Interviewer: The target is a bacterial SWIB domain-containing protein: MAKENSAFMKPLKVSPELAAIVGAGPMPRSEVVKKLWMYIKGDEYENDAGKKGSDLRKGPTLQDSKNKRNINADEALKKVFDGKAVVNMFEMTKLVSKHLS

The starting binder is a nanobody, numbered sequentially along its chain: QVQLQESGGGLVQAGGSLRLSCAASGSTSYIEYMGWYRQAPGKQRELVAHSPSEYFKIYADSVKGRFTISRDNAKNTVYLQMNSLKPEDTAVYYCNAIALFSPDDAYEYWGQGTQVTVSS

Folding the sequences together gives this model.
Amino acid sequence: MAKENSAFMKPLKVSPELAAIVGAGPMPRSEVVKKLWMYIKGDEYENDAGKKGSDLRKGPTLQDSKNKRNINADEALKKVFDGKAVVNMFEMTKLVSKHLS
Amino acid sequence: QVQLQESGGGLVQAGGSLRLSCAASGSTSYIEYMGWYRQAPGKQRELVAHSPSEYFKIYADSVKGRFTISRDNAKNTVYLQMNSLKPEDTAVYYCNAIALFSPDDAYEYWGQGTQVTVSS
């Protein structure tokens, strides 16, 4: 548990494409995931600390209105998503991982 | 490997409440996402609630304001508090986890499901 957690807390290099979404690294994967969802939610972002709206992207959520598991990529996210216009949360996890090292 | 075990389902009257639990075991430190889906007879499985991080949560529009997802990381358990239940909430509820063991080694896990039945 502690050793595996330490590996995921290690700051990772962030590719130029992903940095356009989450900012330049290095940063731990947990921070990448947090910023990715700030970007995806946009104006709809709200956390438990009372913060409203994303500093990373202004605009409506990129989550699909009919199926919130699906993400509708903007042009910047398409570069992370191997050119795909729509991916689900599981596919996104795999695609984003290719941009961290 | 990750194993997921749901509990807390059952029969409840409309307007009532239930709390679902999903305990994760195995390689739980690799879990990045945990959440809940549901599937009613003859319908597609749909996202109910997900917790991509402790800082915010995702809810289907149909449950927003009535359902609350929470996590207890010490117990590797995710909960779904369901208030103001409606007959339309009747479904099998499935726990879901997405684990990432390495950049190329990601897996999605599902529990066996727990039945929730809301009578009118």

Designer: Every structure and effect on binding here is a computational prediction, not a measurement.

Interviewer: Sort the mutant with Y30D, I98N and Y107F into one of three bins: stronger binder, weaker binder, or no change.

Designer: A much weaker binder, by prediction. The binder's I98, in CDR3, rests against the target's M89, F90 and T93, while both tyrosines only graze the target. Polar asparagine probably suits that greasy patch poorly, but the mutant has no reliable pose, and the blame can't be divided.

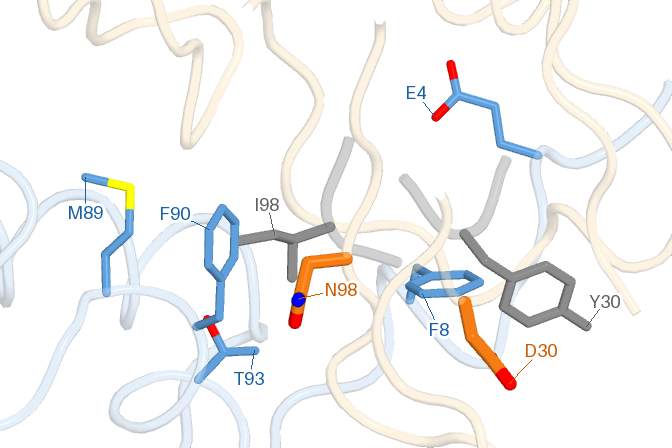
I98N and Y30D near the target's F8, M89, F90 and T93, with old side chains gray, new ones orange and target residues blue. Throughout, dashed lines are the polar contacts of just the one model drawn; the discussion ignores those that don't recur across predictions.

Interviewer: How does binding shift, if at all, with Y30D, E32L and E108D?

Designer: It is predicted to shift far downward. The binder's E32 and E108 form salt bridges with the target's R29 and R69, respectively. Leucine removes one charge and aspartate shortens the other's reach. Either could matter, as could Y30D, but the new contacts are too uncertain to read.

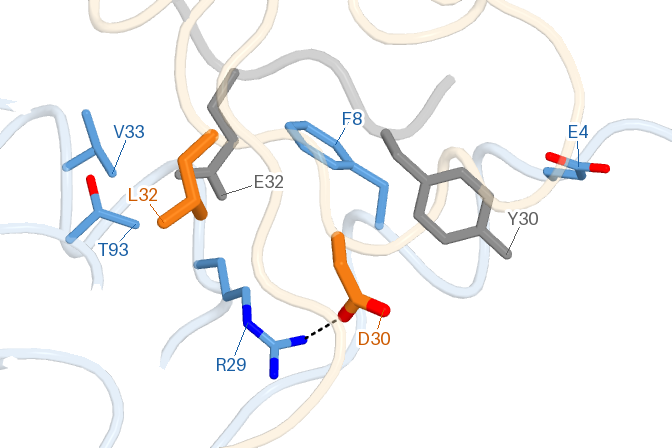
E32L and Y30D with the target's F8, R29 and V33.

Interviewer: Should I expect S53L, D104N and Y107R to leave binding intact, or change it?

Designer: Expect a large change for the better. The binder's S53 has no stable partner, whereas leucine lies against the target's helix at V33 and K34, and binder Y55 loses its contact there. Binder positions 104 and 107 stay marginal. Added hydrophobic packing is a plausible cause, though it isn't isolated. All three replacements enter the parent sequence, the best design so far.

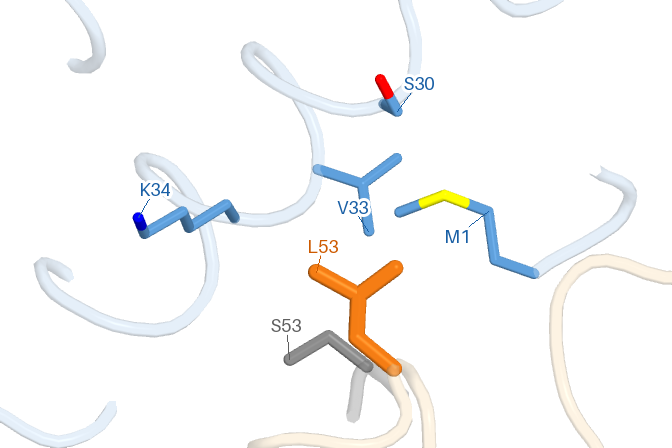
S53L with the target's S30, V33 and K34.

Interviewer: Which bin does H50Y belong in: stronger, weaker or unchanged?

Designer: Weaker than the parent sequence, as modelled. Both histidine and tyrosine touch the target's M89, but in the mutant the binder's Y33 loses its own contact with that methionine. The larger ring may crowd a shared site.

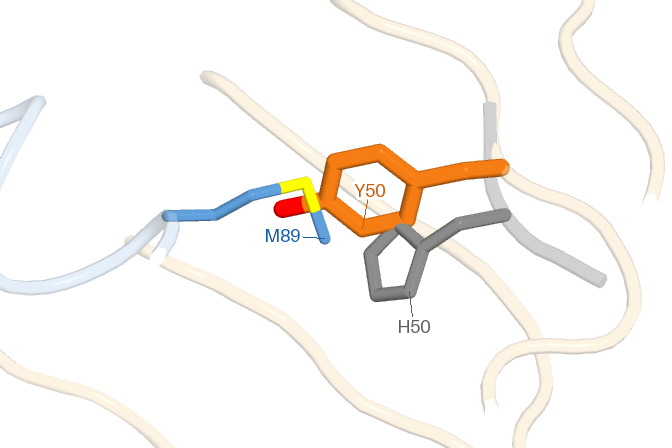
H50Y beside the target's M89.

Interviewer: Can you tell me how binding shifts with L53F, F56N and I98K?

Designer: Sharply downward in the prediction, with no dependable pose. In the parent sequence, L53 meets the target's V33 and K34, and F56 covers the target's K34, W37, M38, K41 and Y45. Asparagine gives up that broad aromatic surface, and lysine brings a charge toward the target's M89 and F90. Both look costly, but neither is tested alone.

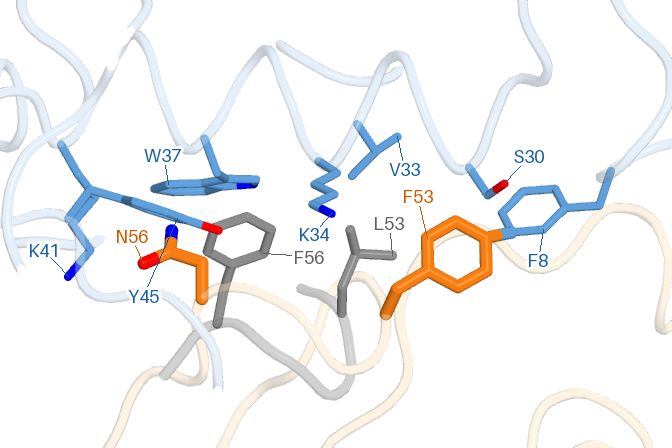
F56N and L53F with the target's V33, K34, W37 and Y45.

Interviewer: Do E32S, F56I and E108W leave binding intact?

Designer: They change predicted binding greatly, for the worse. The binder gives up the glutamates that pair with the target's R29 and R69, along with the ring lying against the target's W37 and Y45. Those losses may add up, though there is no trustworthy structure to show it.

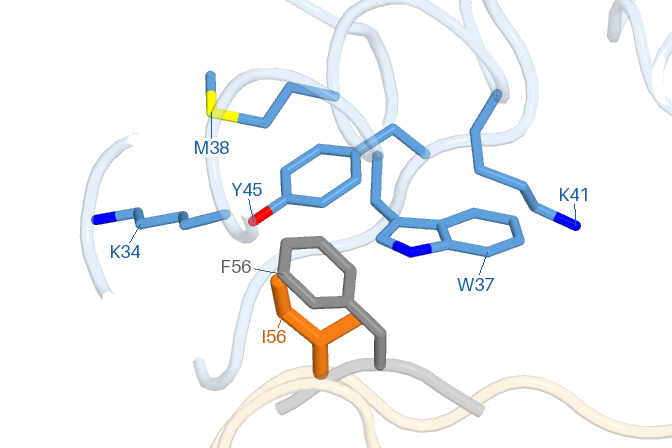
F56I with the target's K34, W37, M38, K41 and Y45.

Interviewer: Is P52I a stronger binder, a weaker one, or no different?

Designer: A stronger one, by prediction, and it joins the parent sequence. Proline and isoleucine both touch the target's W37 from CDR2. Elsewhere, the binder's Y30 and L100 replace its E32 against target F8, binder I58 reaches target K68, and binder A106 leaves target K94. Removing proline's backbone constraint may let the binder settle better.

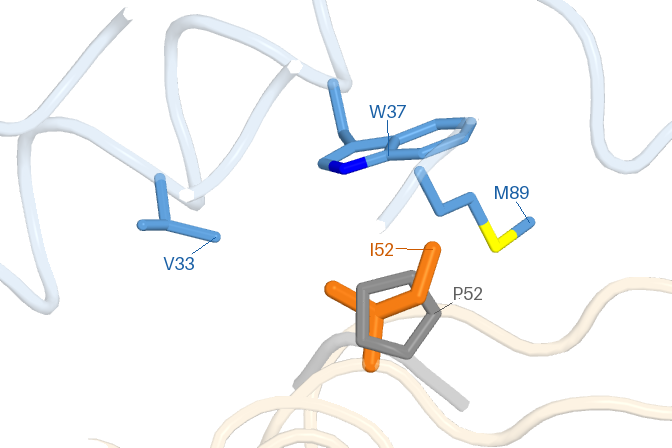
P52I with the target's V33, W37 and M89.

Interviewer: Which way does binding move with Y55F, if at all?

Designer: Computed binding hardly moves, so the tyrosine stays. Either ring leans on the target's K34, suggesting that the hydroxyl contributes little. Contacts near the target's N-terminus reshuffle without evident benefit.

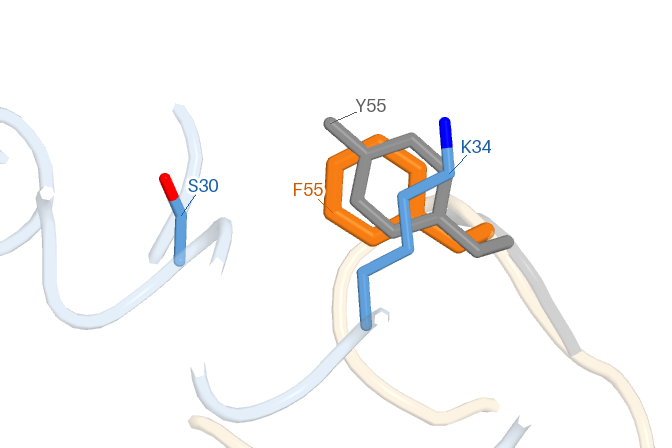
Y55F with the target's S30 and K34.

Interviewer: Would L53Y preserve binding or change it?

Designer: It is expected to preserve it. The binder's leucine now sits against the target's S30 and V33. Tyrosine keeps both and adds target F8, but the binder's Y30 loses that same partner. The exchanges seem to cancel, and leucine remains.

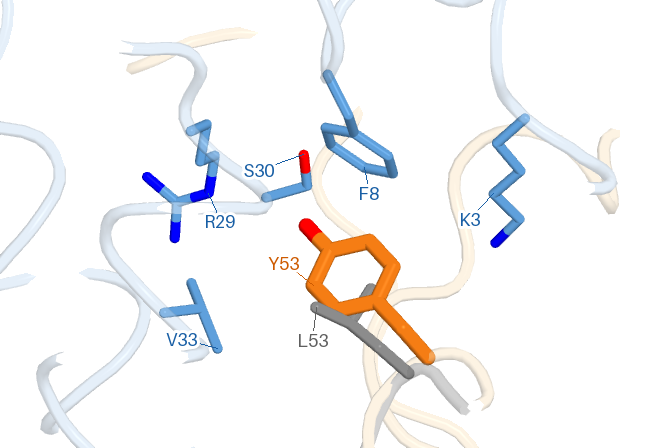
L53Y with the target's F8, S30 and V33.

Interviewer: Sort S102D for me: stronger, weaker or no change.

Designer: No real change is predicted, and it isn't kept. Serine at this CDR3 position only brushes the target's F8, and aspartate does the same, with no partner for its charge.

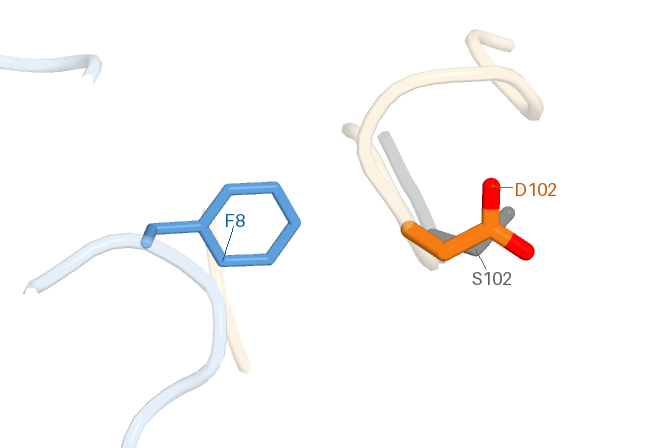
S102D near the target's F8.

Interviewer: How does binding respond to Y33Q, Y55W and R107Y?

Designer: It shifts downward in the model. The binder's Y33 hydrogen-bonds to the target's W37 and packs against both W37 and M89. Glutamine bonds to target T93 instead, the pose moves, and binder I98 loses target M89. The other two positions keep their contacts, so the lost ring at 33 is my main suspect, though unproven.

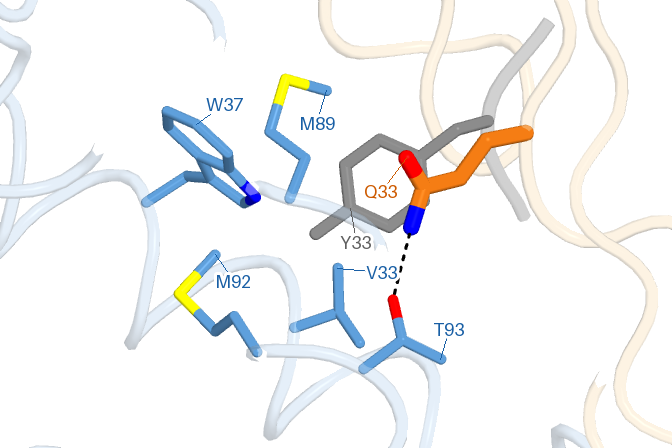
Y33Q with the target's W37, M89 and T93.

Interviewer: Should I expect P103R to alter binding?

Designer: Expect it to stay about the same, so proline remains. The binder's P103 touches target F8 and makes a backbone hydrogen bond to target S97. Arginine keeps that bond, lies along target K98 and bonds to the backbone of target K98 and L100. Some packing on target F8 and K68 disappears, perhaps offsetting the new bonds.

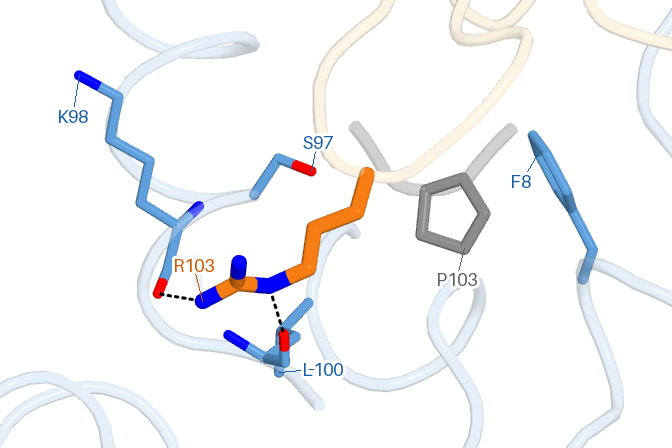
P103R with the target's F8, S97, K98 and L100.

Interviewer: Where does S102V fall: stronger, weaker or unchanged?

Designer: Stronger, as computed, and it enters the parent sequence. Where serine only skims the target's F8, valine nestles against the target's L12, L100 and S101. The binder's E32 loses its salt bridge to target R29, while binder Y59 and L100 gain backbone hydrogen bonds to target K68 and R29. A small nonpolar group seems to suit the target's leucines as serine and aspartate do not.

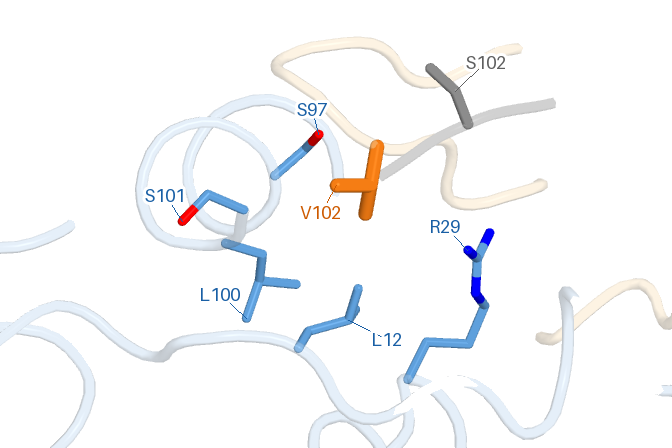
S102V with the target's L12, L100 and S101, the old binder laid onto the new pose.

Interviewer: What shift, if any, comes with Y59W, I98V and R107N?

Designer: A large downward one is predicted. Valine keeps the target's F90 but no longer reaches its M89 or T93. Binder position 59 loses its backbone bond to target K68, and binder L47 and I58 lose that lysine too. Position 107 stays peripheral. Both patches appear to loosen, so I can't single out one replacement.

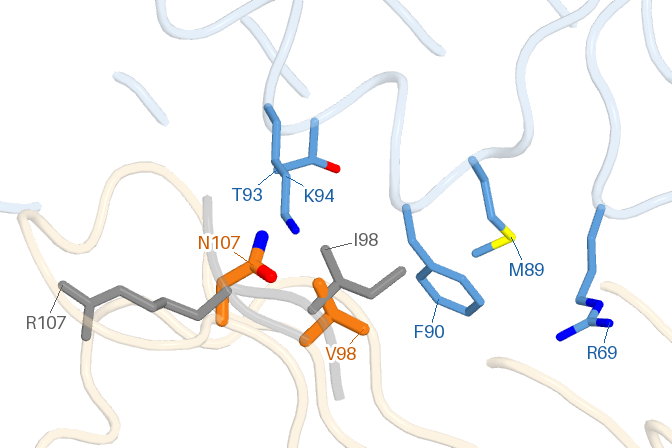
I98V and R107N with the target's M89, F90, T93 and K94.

Interviewer: Does N104D leave binding intact, or change it?

Designer: It leaves predicted binding intact, and asparagine stays. Both residues bond to the target's S97 through their backbone and rest against its K98, which probably explains why the side chain's charge matters so little.

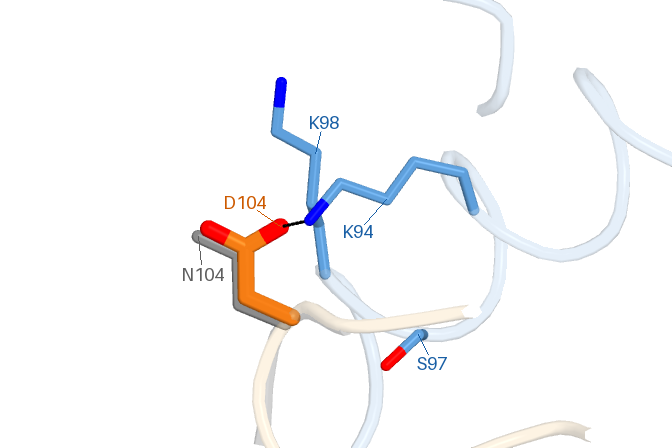
N104D with the target's K94, S97 and K98.

Interviewer: Stronger, weaker or no change for P103T?

Designer: Weaker, by prediction. Neither residue makes much contact, but the neighbouring binder V102 loses target L12, and binder L100 loses its backbone bond to target R29, although the binder's E32 regains its salt bridge. Proline may help shape the loop for valine. Arginine is tolerated here, but that comparison has serine at 102.

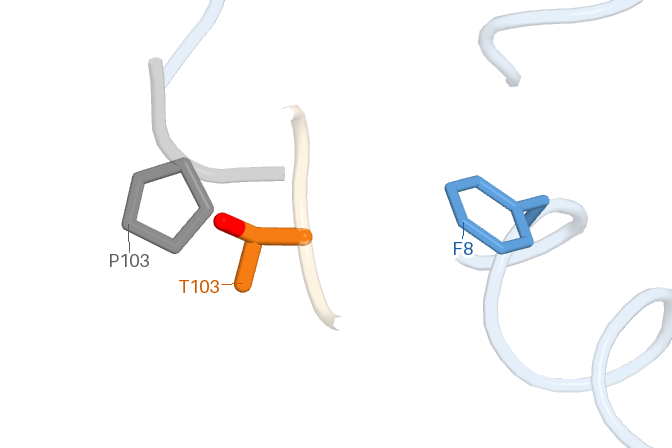
P103T near the target's F8, the old binder laid onto the new pose.

Interviewer: Could you tell me how binding shifts with A106S?

Designer: Downward, in the model. Alanine sits against the target's T93 and K94. Serine keeps both and adds a hydrogen bond to that lysine's backbone, while binder Y33 loses target M89. The new bond may not repay that loss and the cost of taking a hydroxyl out of water.

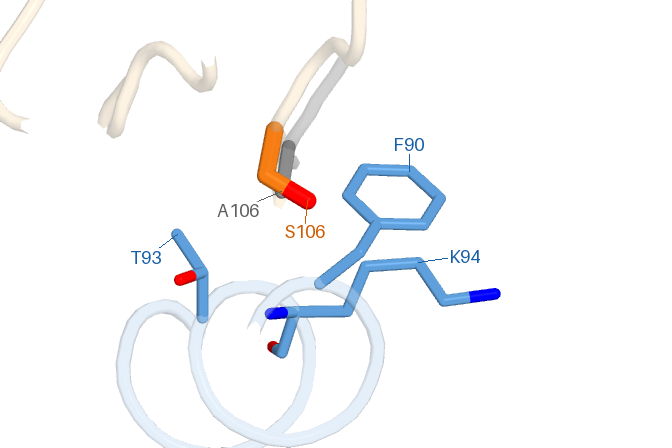
A106S with the target's F90, T93 and K94.

Interviewer: Should I expect R107W to leave binding as it is?

Designer: Expect a change for the worse. Arginine and tryptophan each make only glancing contact with the target's F90, so the contacts don't explain this result.

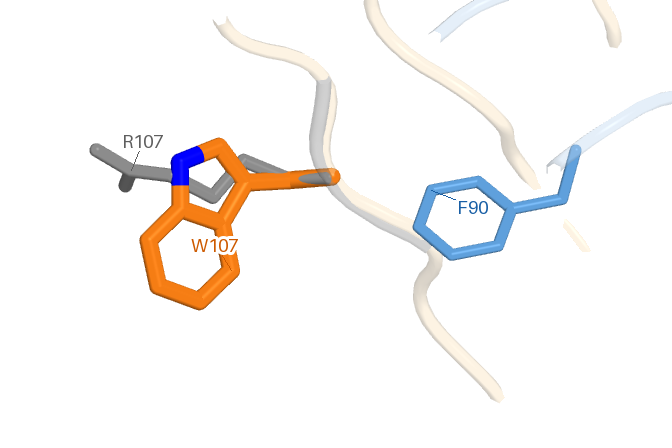
R107W near the target's F90.

Interviewer: Which design comes out best overall?

Designer: The one carrying P52I, S53L, S102V, D104N and Y107R. It has a confidently modelled interface and is predicted to bind far better than the start: QVQLQESGGGLVQAGGSLRLSCAASGSTSYIEYMGWYRQAPGKQRELVAHSILEYFKIYADSVKGRFTISRDNAKNTVYLQMNSLKPEDTAVYYCNAIALFVPNDAREYWGQGTQVTVSS

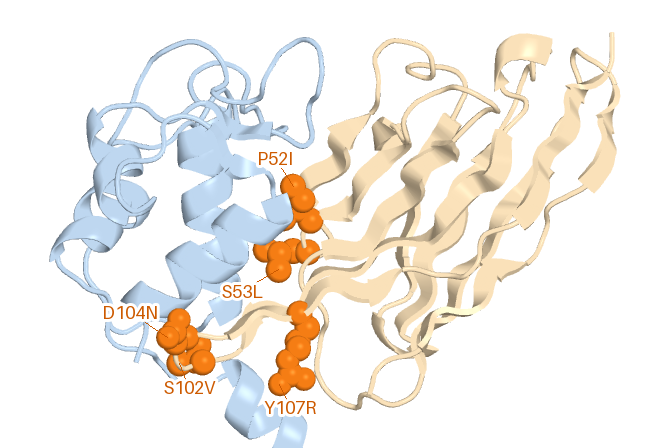
The whole final complex, with the target pale blue, the binder pale orange and side chains that differ from the start as orange spheres.

Interviewer: What does this target want from a binder?

Designer: The predictions favor hydrophobic cover over the target's W37, M89 and F90: aromatic rings at binder positions 33 and 56, isoleucines at 52 and 98, and histidine over tyrosine at 50. Binder leucine or tyrosine at 53 extends that cover to target V33, and binder valine at 102, with proline beside it, reaches the target's L12 and L100.

Around that core, the binder's D61 and E108 pair with the target's K68 and R69, and the CDR3 backbone bonds to target S97. The binder's E32 salt bridge appears dispensable, position 55 accepts tyrosine or phenylalanine, and 104 accepts asparagine or aspartate.

The predictions disfavor a smaller, polar or charged residue at binder position 98, losing the rings at 33 or 56, and replacing E108, although all that evidence comes from combined replacements. Single replacements also argue against threonine at 103, serine at 106 and tryptophan at 107. Overall, they favor well-fitted nonpolar side chains over extra side-chain hydrogen bonds.